The target is UPF0102 protein BN622_01259 from Oscillospiraceae.

Target sequence: MQQSRSEIGKLGEELTAYYLKRSGYEILRRNFRIKGGEIDIIASKDGIIAFVEVKTRDISAFEHGAQAVNVRKRSLIIRAAQEYSYRYPHEMQPRFDVAEVTVRDGRAVGLKYFDNAFCAESDSSL

Starting minibinder sequence: QEIRFQDADSLSPEQKAQLEAAGKEKLGEDVEPYSVSEDGDMFIALADTEEGTYLFLAKKDPNGKITVEEASLLYSPNQ

Predicted starting complex, target first:
């Protein structure tokens, strides 16, 4: 039986969290929200703080082709990361990552992890 | 960097039986693996049980024996 959209999203976040922990990251926060912005996972390793967007895609019918995080979404993520860093000061180097989790009929097909998928400097400059 | 899942039936019969046995030992109930991903001496497995769907992190020792290191419930339709 097919899993619901919220179950597919939970699968994607849990799989990404396991990938990060297995890769040596410490999970600092999940589902950090501000007005107009959200970060799915915040994790750290070796002086890097990674702000991770999890994209869960069901390839059975509804989503076609992998897409980078669009410019509007990048701006919202960057804003949330700035707020997180203001609220919880740190000395780590920020990095913006994307985890692409693909499912088919409620079953995981794969996870692709893109470290440094975009930069705040290129998006924040006008 | 990626995790790619294959159908659990792509495992040898021996490996699949070991994963089922290790999962049952860990959880105390029958497990039905349906997807696996091998990463060195580690397996990531998704399995159905009576209680729900689990994510297993399993390790293969030098003798080829599989043990479950961690189990995490992803979804439970019950309670």
């Amino acid at each position: 039986m097919q899993q619901s959209r919220s179950e597919i999203g939970k699968l994607g976040e849990e799989l990404t969290a396991y990938y990060l922990k297995r890769s040596g990251y410490e999970i600092l926060r999940r589902n950090f929200r501000i007005k107009g912005g959200e970060i799915d996972i915040i994790a750290s390793k070796d002086g890097i703080i990674a702000f991770v967007e999890v994209k869960t895609r069901d390839i059975s019918a509804f989503e076609h082709g992998a897409q980078a995080v669009n410019v509007r979404k990048r701006s919202l993520i960057i804003r949330a990361a700035q707020e997180y860093s203001y609220r919880y000061p740190h000395e780590m180097q920020p990095r913006f990552d994307v985890a692409e989790v693909t499912v088919r009929d409620g079953r995981a097909v794969g996870l692709k992890y893109f470290d440094n998928a975009f930069c705040a400097e290129s998006d924040s400059s006008l | 960097q990626e995790i790619r899942f294959q159908d659990a039936d792509s495992l040898s019969p021996e490996q699949k039986a070991q994963l089922e046995a290790a999962g049952k030992e860990k959880l105390g109930e029958d497990v039905e693996p349906y997807s696996v991903s091998e990463d060195g001496d580690m397996f990531i497995a998704l399995a159905d049980t009576e209680e729900g769907t689990y994510l297993f992190l399993a390790k293969k020792d030098p003798n080829g024996k599989i043990t479950v290191e961690e189990a995490s419930l992803l979804y439970s339709p019950n309670q």

Every structure and binding outcome here is a prediction from a modeled interface, not a measurement.

Quick check on M42E with A71S: gain, loss, or wash?

Prediction: A wash. Binder Met42 has no steady target contact, whereas Glu42 forms a salt bridge with target Arg22. Binder Asp39 loses its own bridge to that arginine, so one pairing may simply replace another. Binder Ser71 only grazes target Tyr18. The starting design remains the parent sequence.

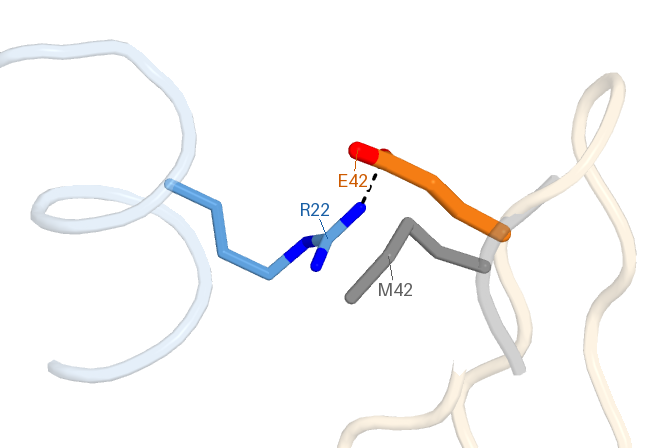
M42E beside target Arg22, with the old side chain gray, the new one orange and the target blue. Dashes in these pictures mark polar contacts in a single prediction; the discussion ignores those that don't recur across predictions.

If we introduce F5P, Y34R, I44M and L74V, should we expect improvement?

Prediction: No, expect a steep decline. The variant cannot be placed reliably and is dropped. In the parent sequence, Phe5 pairs its backbone with target Val109. Proline lacks an amide hydrogen and could disrupt that pairing, though this round isolates no single substitution.

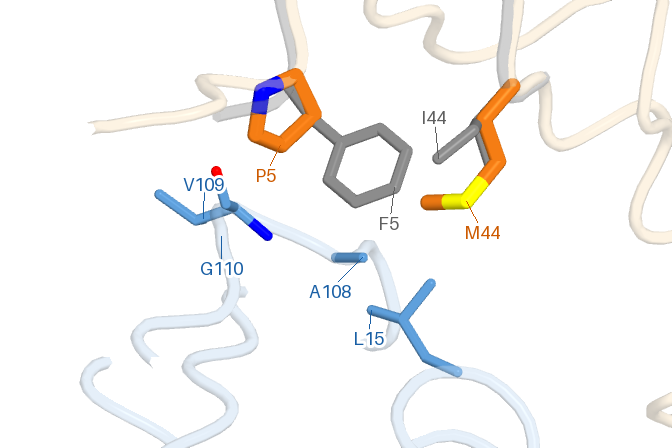
F5P and I44M overlaid on the earlier pose, with target Leu15, Ala108 and Val109.

Are R4K and A71F expected to strengthen the binder's hold?

Prediction: No, binding stays roughly where it was. Binder Lys4, like the arginine before it, only brushes target Val109 and Gly110, and position 71 finds no lasting partner with either side chain. The parent sequence stands.

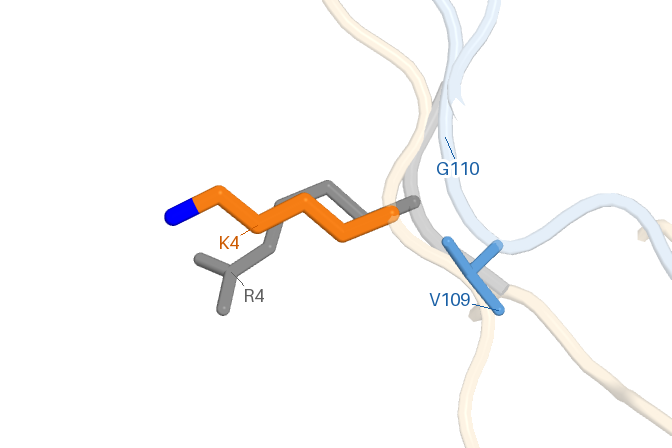
R4K beside target Val109 and Gly110.

Is modeled binding preserved, improved, or reduced following S35Q?

Prediction: Greatly improved. On the binder's second strand, Ser35 hardly reaches target Ala108. The longer glutamine hydrogen-bonds to that residue's backbone, probably helping to fasten the binder to the target strand. Binder Gln1 also trades its backbone bond with target Tyr113 for contacts with Thr102, Gly110 and Lys112. S35Q joins the parent sequence.

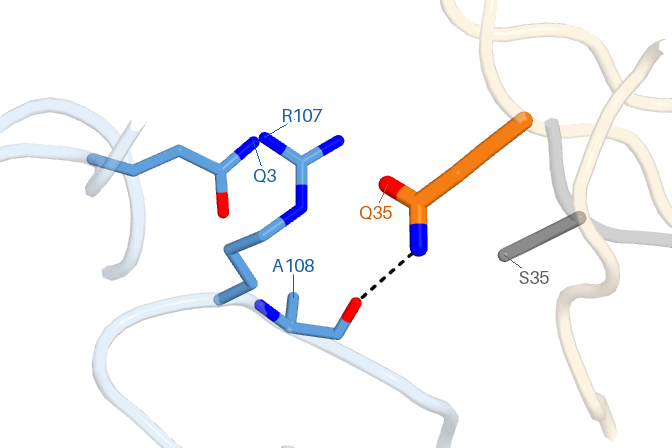
S35Q with target Gln3, Arg107 and Ala108.

Does combining I3G, L55Q, L57I and L74V help or hurt?

Prediction: It hurts badly, and the set is discarded. No dependable complex emerges. Binder Ile3 normally rests against target Leu15, Tyr18 and Leu111, and binder Leu55 against Leu11, Glu14 and Leu15. Removing one side chain and making the other polar plausibly erodes this largely hydrophobic patch.

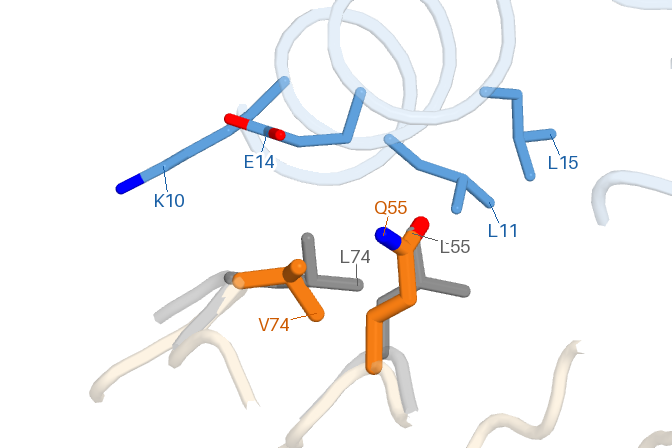
L55Q and L74V overlaid on the earlier pose, with target Lys10, Leu11, Glu14 and Leu15.

Quick check on I44E: gain, loss, or wash?

Prediction: A large loss, so Ile44 stays. This residue on the binder's third strand lies against target Tyr18. Glutamate keeps that contact and adds a salt bridge to target Arg22, but the binder shifts position. Partly burying a charge may cost more than the bridge repays.

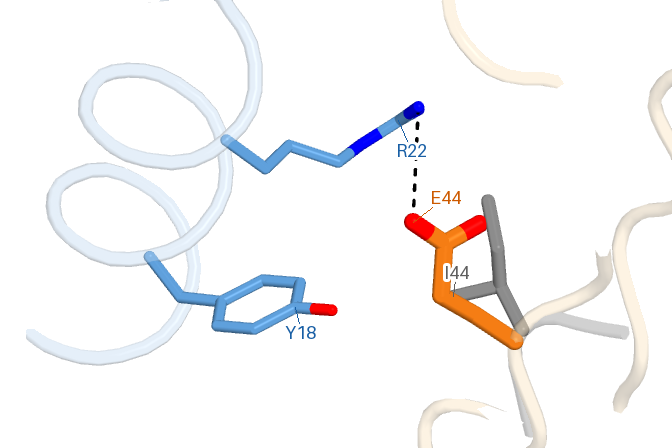
I44E with target Tyr18 and Arg22, the old binder overlaid on the new pose.

Should we expect a better binder from E2D, I3M, F5Y and M42L?

Prediction: No, expect a much worse one, and none is kept. Binder Glu2, Ile3 and Phe5 ordinarily make backbone bonds along the target strand at Val109 and Leu111. Changing all three may unsettle that pairing, but without a trustworthy structure the cause is uncertain.

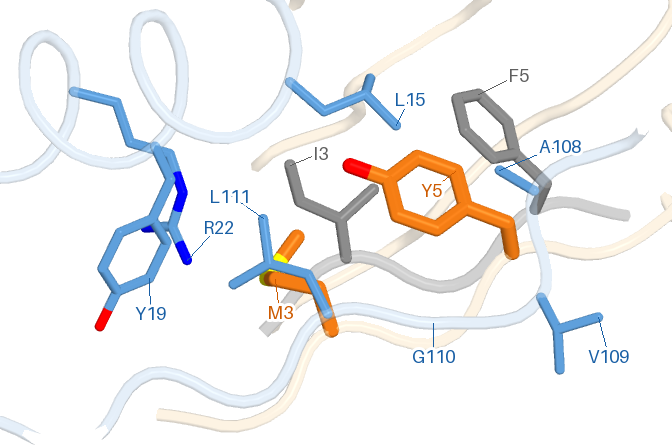
I3M and F5Y with target residues including Leu15, Tyr19, Val109 and Leu111.

Are L57F and S72K predicted to tighten the binder's grip?

Prediction: Yes, they strengthen binding. Binder Phe57 keeps leucine's contact with target Tyr18 while offering an aromatic face. Binder Lys72 settles against target Glu14, which serine scarcely reaches. Either the broader ring or the longer, positive side chain could be responsible, and both enter the parent sequence.

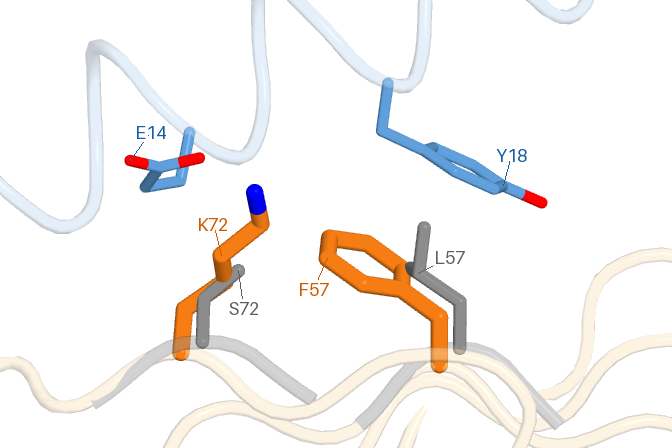
L57F and S72K with target Glu14 and Tyr18.

Is computed binding preserved, improved, or reduced following Q1F, E2T, I3V and F57Y?

Prediction: Sharply reduced, leaving the parent sequence unchanged. Binder Thr2 gives up glutamate's contacts with target Tyr19 and Tyr113 and its backbone bond to Leu111. Binder Val3 keeps its backbone pairing but leaves target Leu15 and Tyr18 for Tyr19. These losses may outweigh the new packing of binder Phe1 and the hydrogen bond from Tyr57 to target Glu14's backbone.

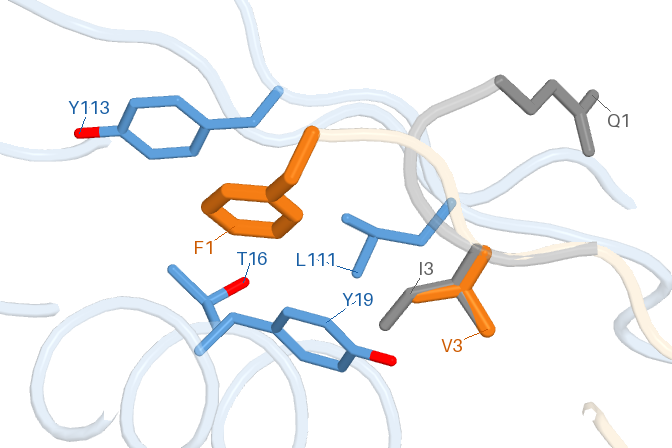
Q1F and I3V with target Thr16, Tyr19, Leu111 and Tyr113, the old binder overlaid on the new pose.

Do G40A, L55Y, L73D and Y75H help or hurt?

Prediction: They hurt considerably and are set aside. Binder Tyr55 hydrogen-bonds to target Glu14 but lacks leucine's packing against Leu15. Binder Asp73 retains the backbone bond to target Lys10, and binder His75 adds a hydrogen bond to target Glu7. Binder Glu2 loses hold of target Tyr113. The added polar contacts apparently cannot compensate.

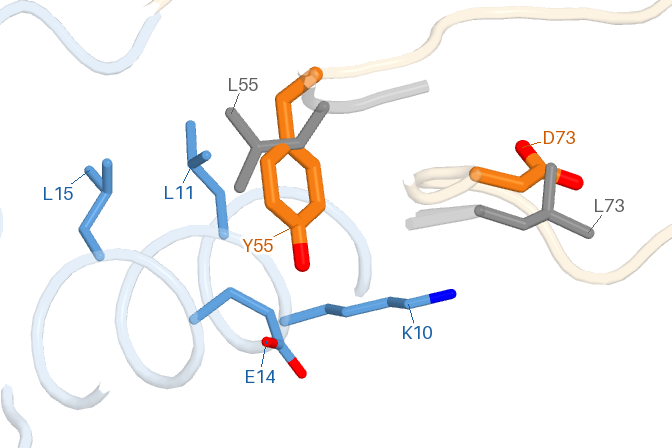
L55Y and L73D with target Lys10, Leu11, Glu14 and Leu15.

Quick check on E2N: gain, loss, or wash?

Prediction: A wash, so Glu2 remains. Binder Asn2 preserves the bonds to the backbones of target Leu111 and Tyr113, and exchanges packing against Lys112 and Tyr113 for a hydrogen bond to Tyr19. The negative charge therefore seems dispensable.

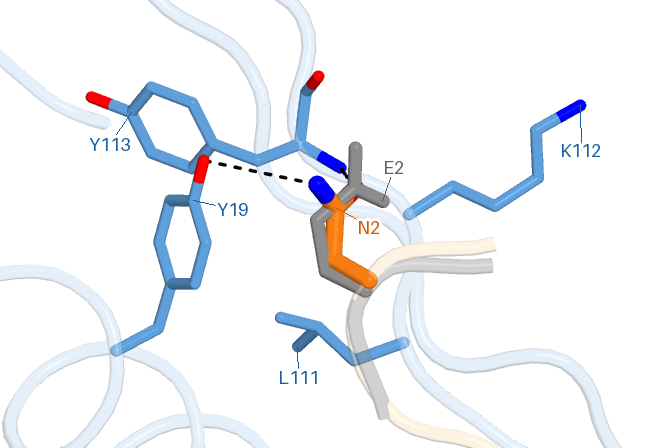
E2N with target Tyr19, Leu111, Lys112 and Tyr113.

If we introduce Y34F and L73K, should the binder improve?

Prediction: No, expect no meaningful change, and neither is adopted. Binder Tyr34 skims target Arg107, while Phe34 meets target Met1. Binder position 73 bonds to target Lys10 through its backbone, which leucine and lysine supply alike.

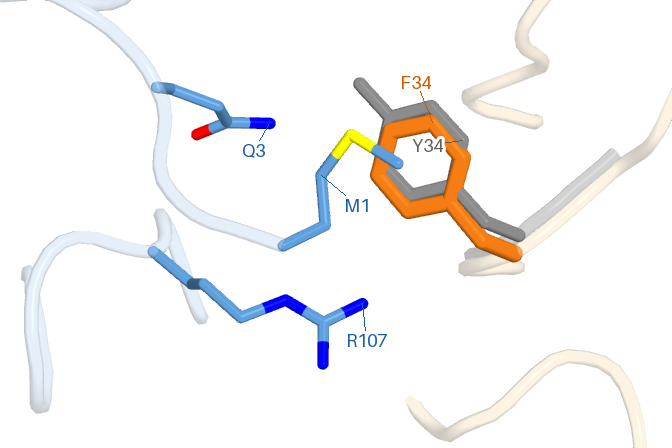
Y34F with target Met1, Gln3 and Arg107.

Do R4H, F5Y, E70D and K72E strengthen the modeled hold on the target?

Prediction: No, binding gets far weaker, and the parent sequence stands. With no credible arrangement to inspect, explanations are tentative. Binder Glu72 would put a negative charge beside target Glu14, and binder Tyr5 would bring a hydroxyl toward the target's nonpolar Leu15 and Val109.

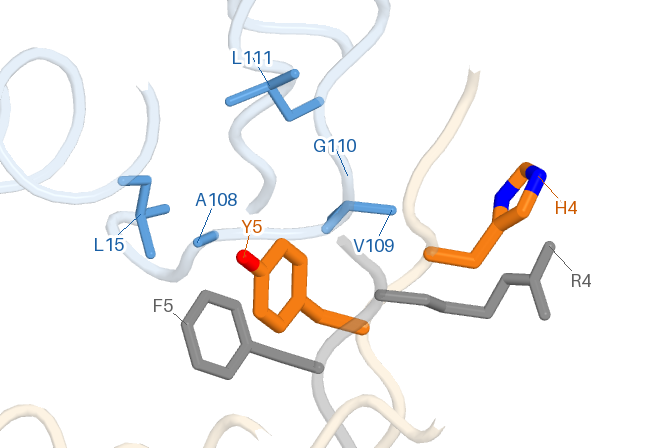
F5Y and R4H with target residues including Leu15, Val109 and Gly110.

Is predicted binding preserved, improved, or reduced following F5L, M42H, T53V and Y75R?

Prediction: Improved, and all four are carried forward. Binder Arg75 lies against target Glu7 as tyrosine does, adding a salt bridge. Binder Leu5 keeps the backbone pairing with target Val109 and touches Ala108 instead of Leu15, which binder Ile44 now contacts. Binder His42 stays against target Arg22, and binder Val53 remains marginal. The new bridge may contribute, but this round cannot apportion credit.

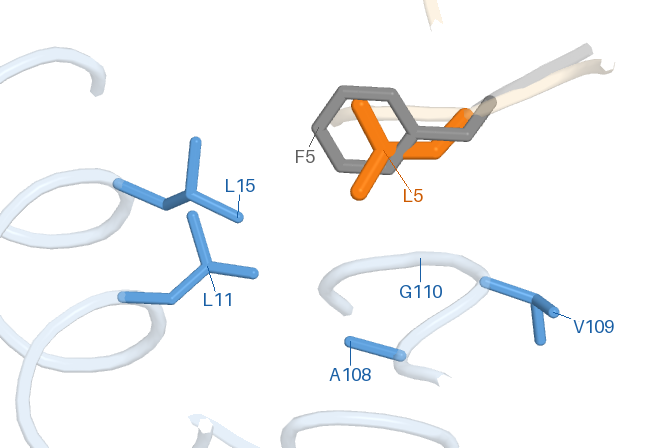
F5L with target residues including Leu15, Ala108 and Val109.

Do Y34I, H42V, I44W and F57I help or hurt?

Prediction: They hurt greatly and are dropped. Binder Trp44 still meets target Leu15 and Tyr18, while binder Ile57 lacks phenylalanine's contact with target Glu14. Binder Glu2 loses its bonds to the target backbone at Leu111 and Tyr113. Tryptophan's bulk might disturb the fit, although it is not tested alone.

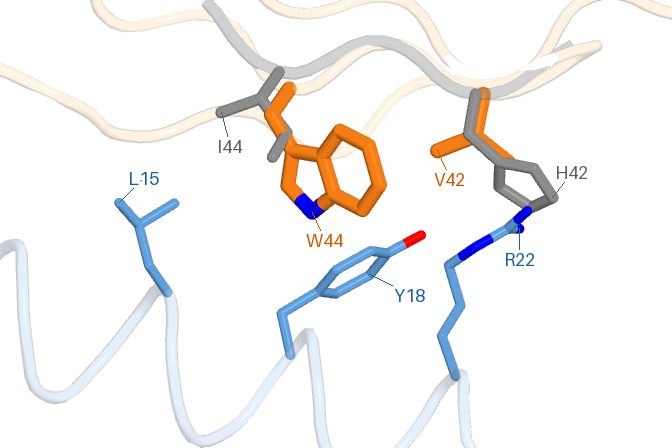
I44W and H42V with target Leu15, Tyr18 and Arg22.

Quick check on I3L, L46M, D48P and L55H: gain, loss, or wash?

Prediction: A heavy loss, so none is retained. The variant finds no convincing placement. Binder Leu46 and Leu55 normally cover target Leu11, where polar histidine may fit poorly. Proline could also distort the binder's third strand, even though Asp48 has no stable target contact.

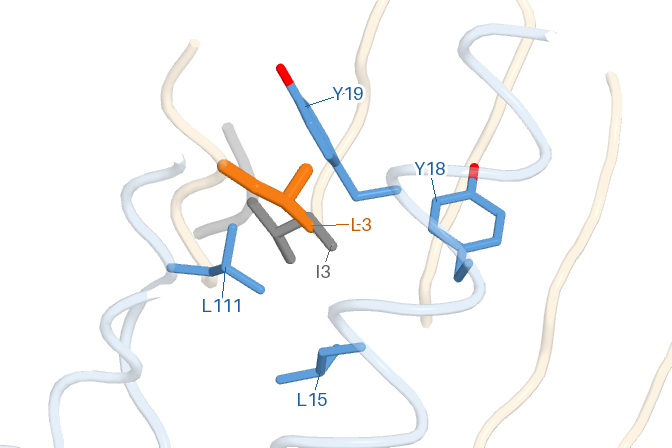
I3L with target Leu15, Tyr18, Tyr19 and Leu111.

Which design comes out best?

It carries F5L, S35Q, M42H, T53V, L57F, S72K and Y75R, and is predicted to bind far better than the start, with a confidently modeled interface.

Its sequence: QEIRLQDADSLSPEQKAQLEAAGKEKLGEDVEPYQVSEDGDHFIALADTEEGVYLFFAKKDPNGKITVEEAKLLRSPNQ

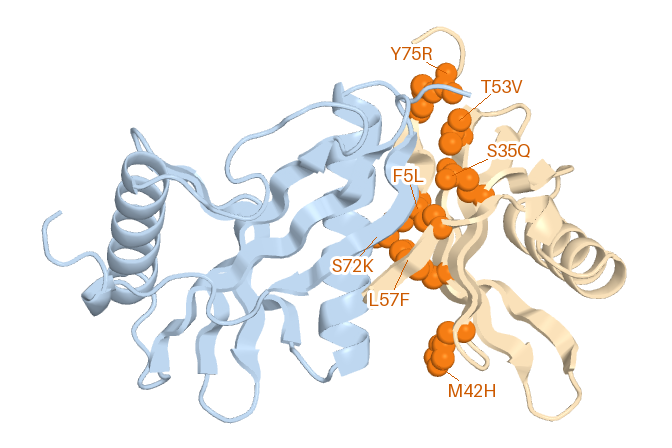
The final complex, with the target pale blue, the binder pale orange and substituted side chains as orange spheres.

What does this target want from a binder?

The predictions favor backbone pairing from binder positions 2, 3 and 5 to target Leu111 and Val109. Glutamate or asparagine serves at 2, isoleucine at 3, and leucine or phenylalanine at 5. Binder Gln35, reaching the backbone of target Ala108, is the one gain traced to a single substitution.

Over the target helix bearing Leu11, Leu15 and Tyr18, they favor the binder's hydrophobic Ile44, Leu46, Leu55, Phe57 and Leu74. Complementary charges surround this patch, with binder Asp39, Glu70, Lys72 and Arg75 facing target Arg22, Lys21, Glu14 and Glu7, respectively.

They disfavor glutamate at binder position 44, despite its salt bridge. Less certainly, because these substitutions come in groups, they also argue against prolines in the binder's strands, smaller residues at 3, tyrosine at 5, polar groups at 55 and a negative charge at 72.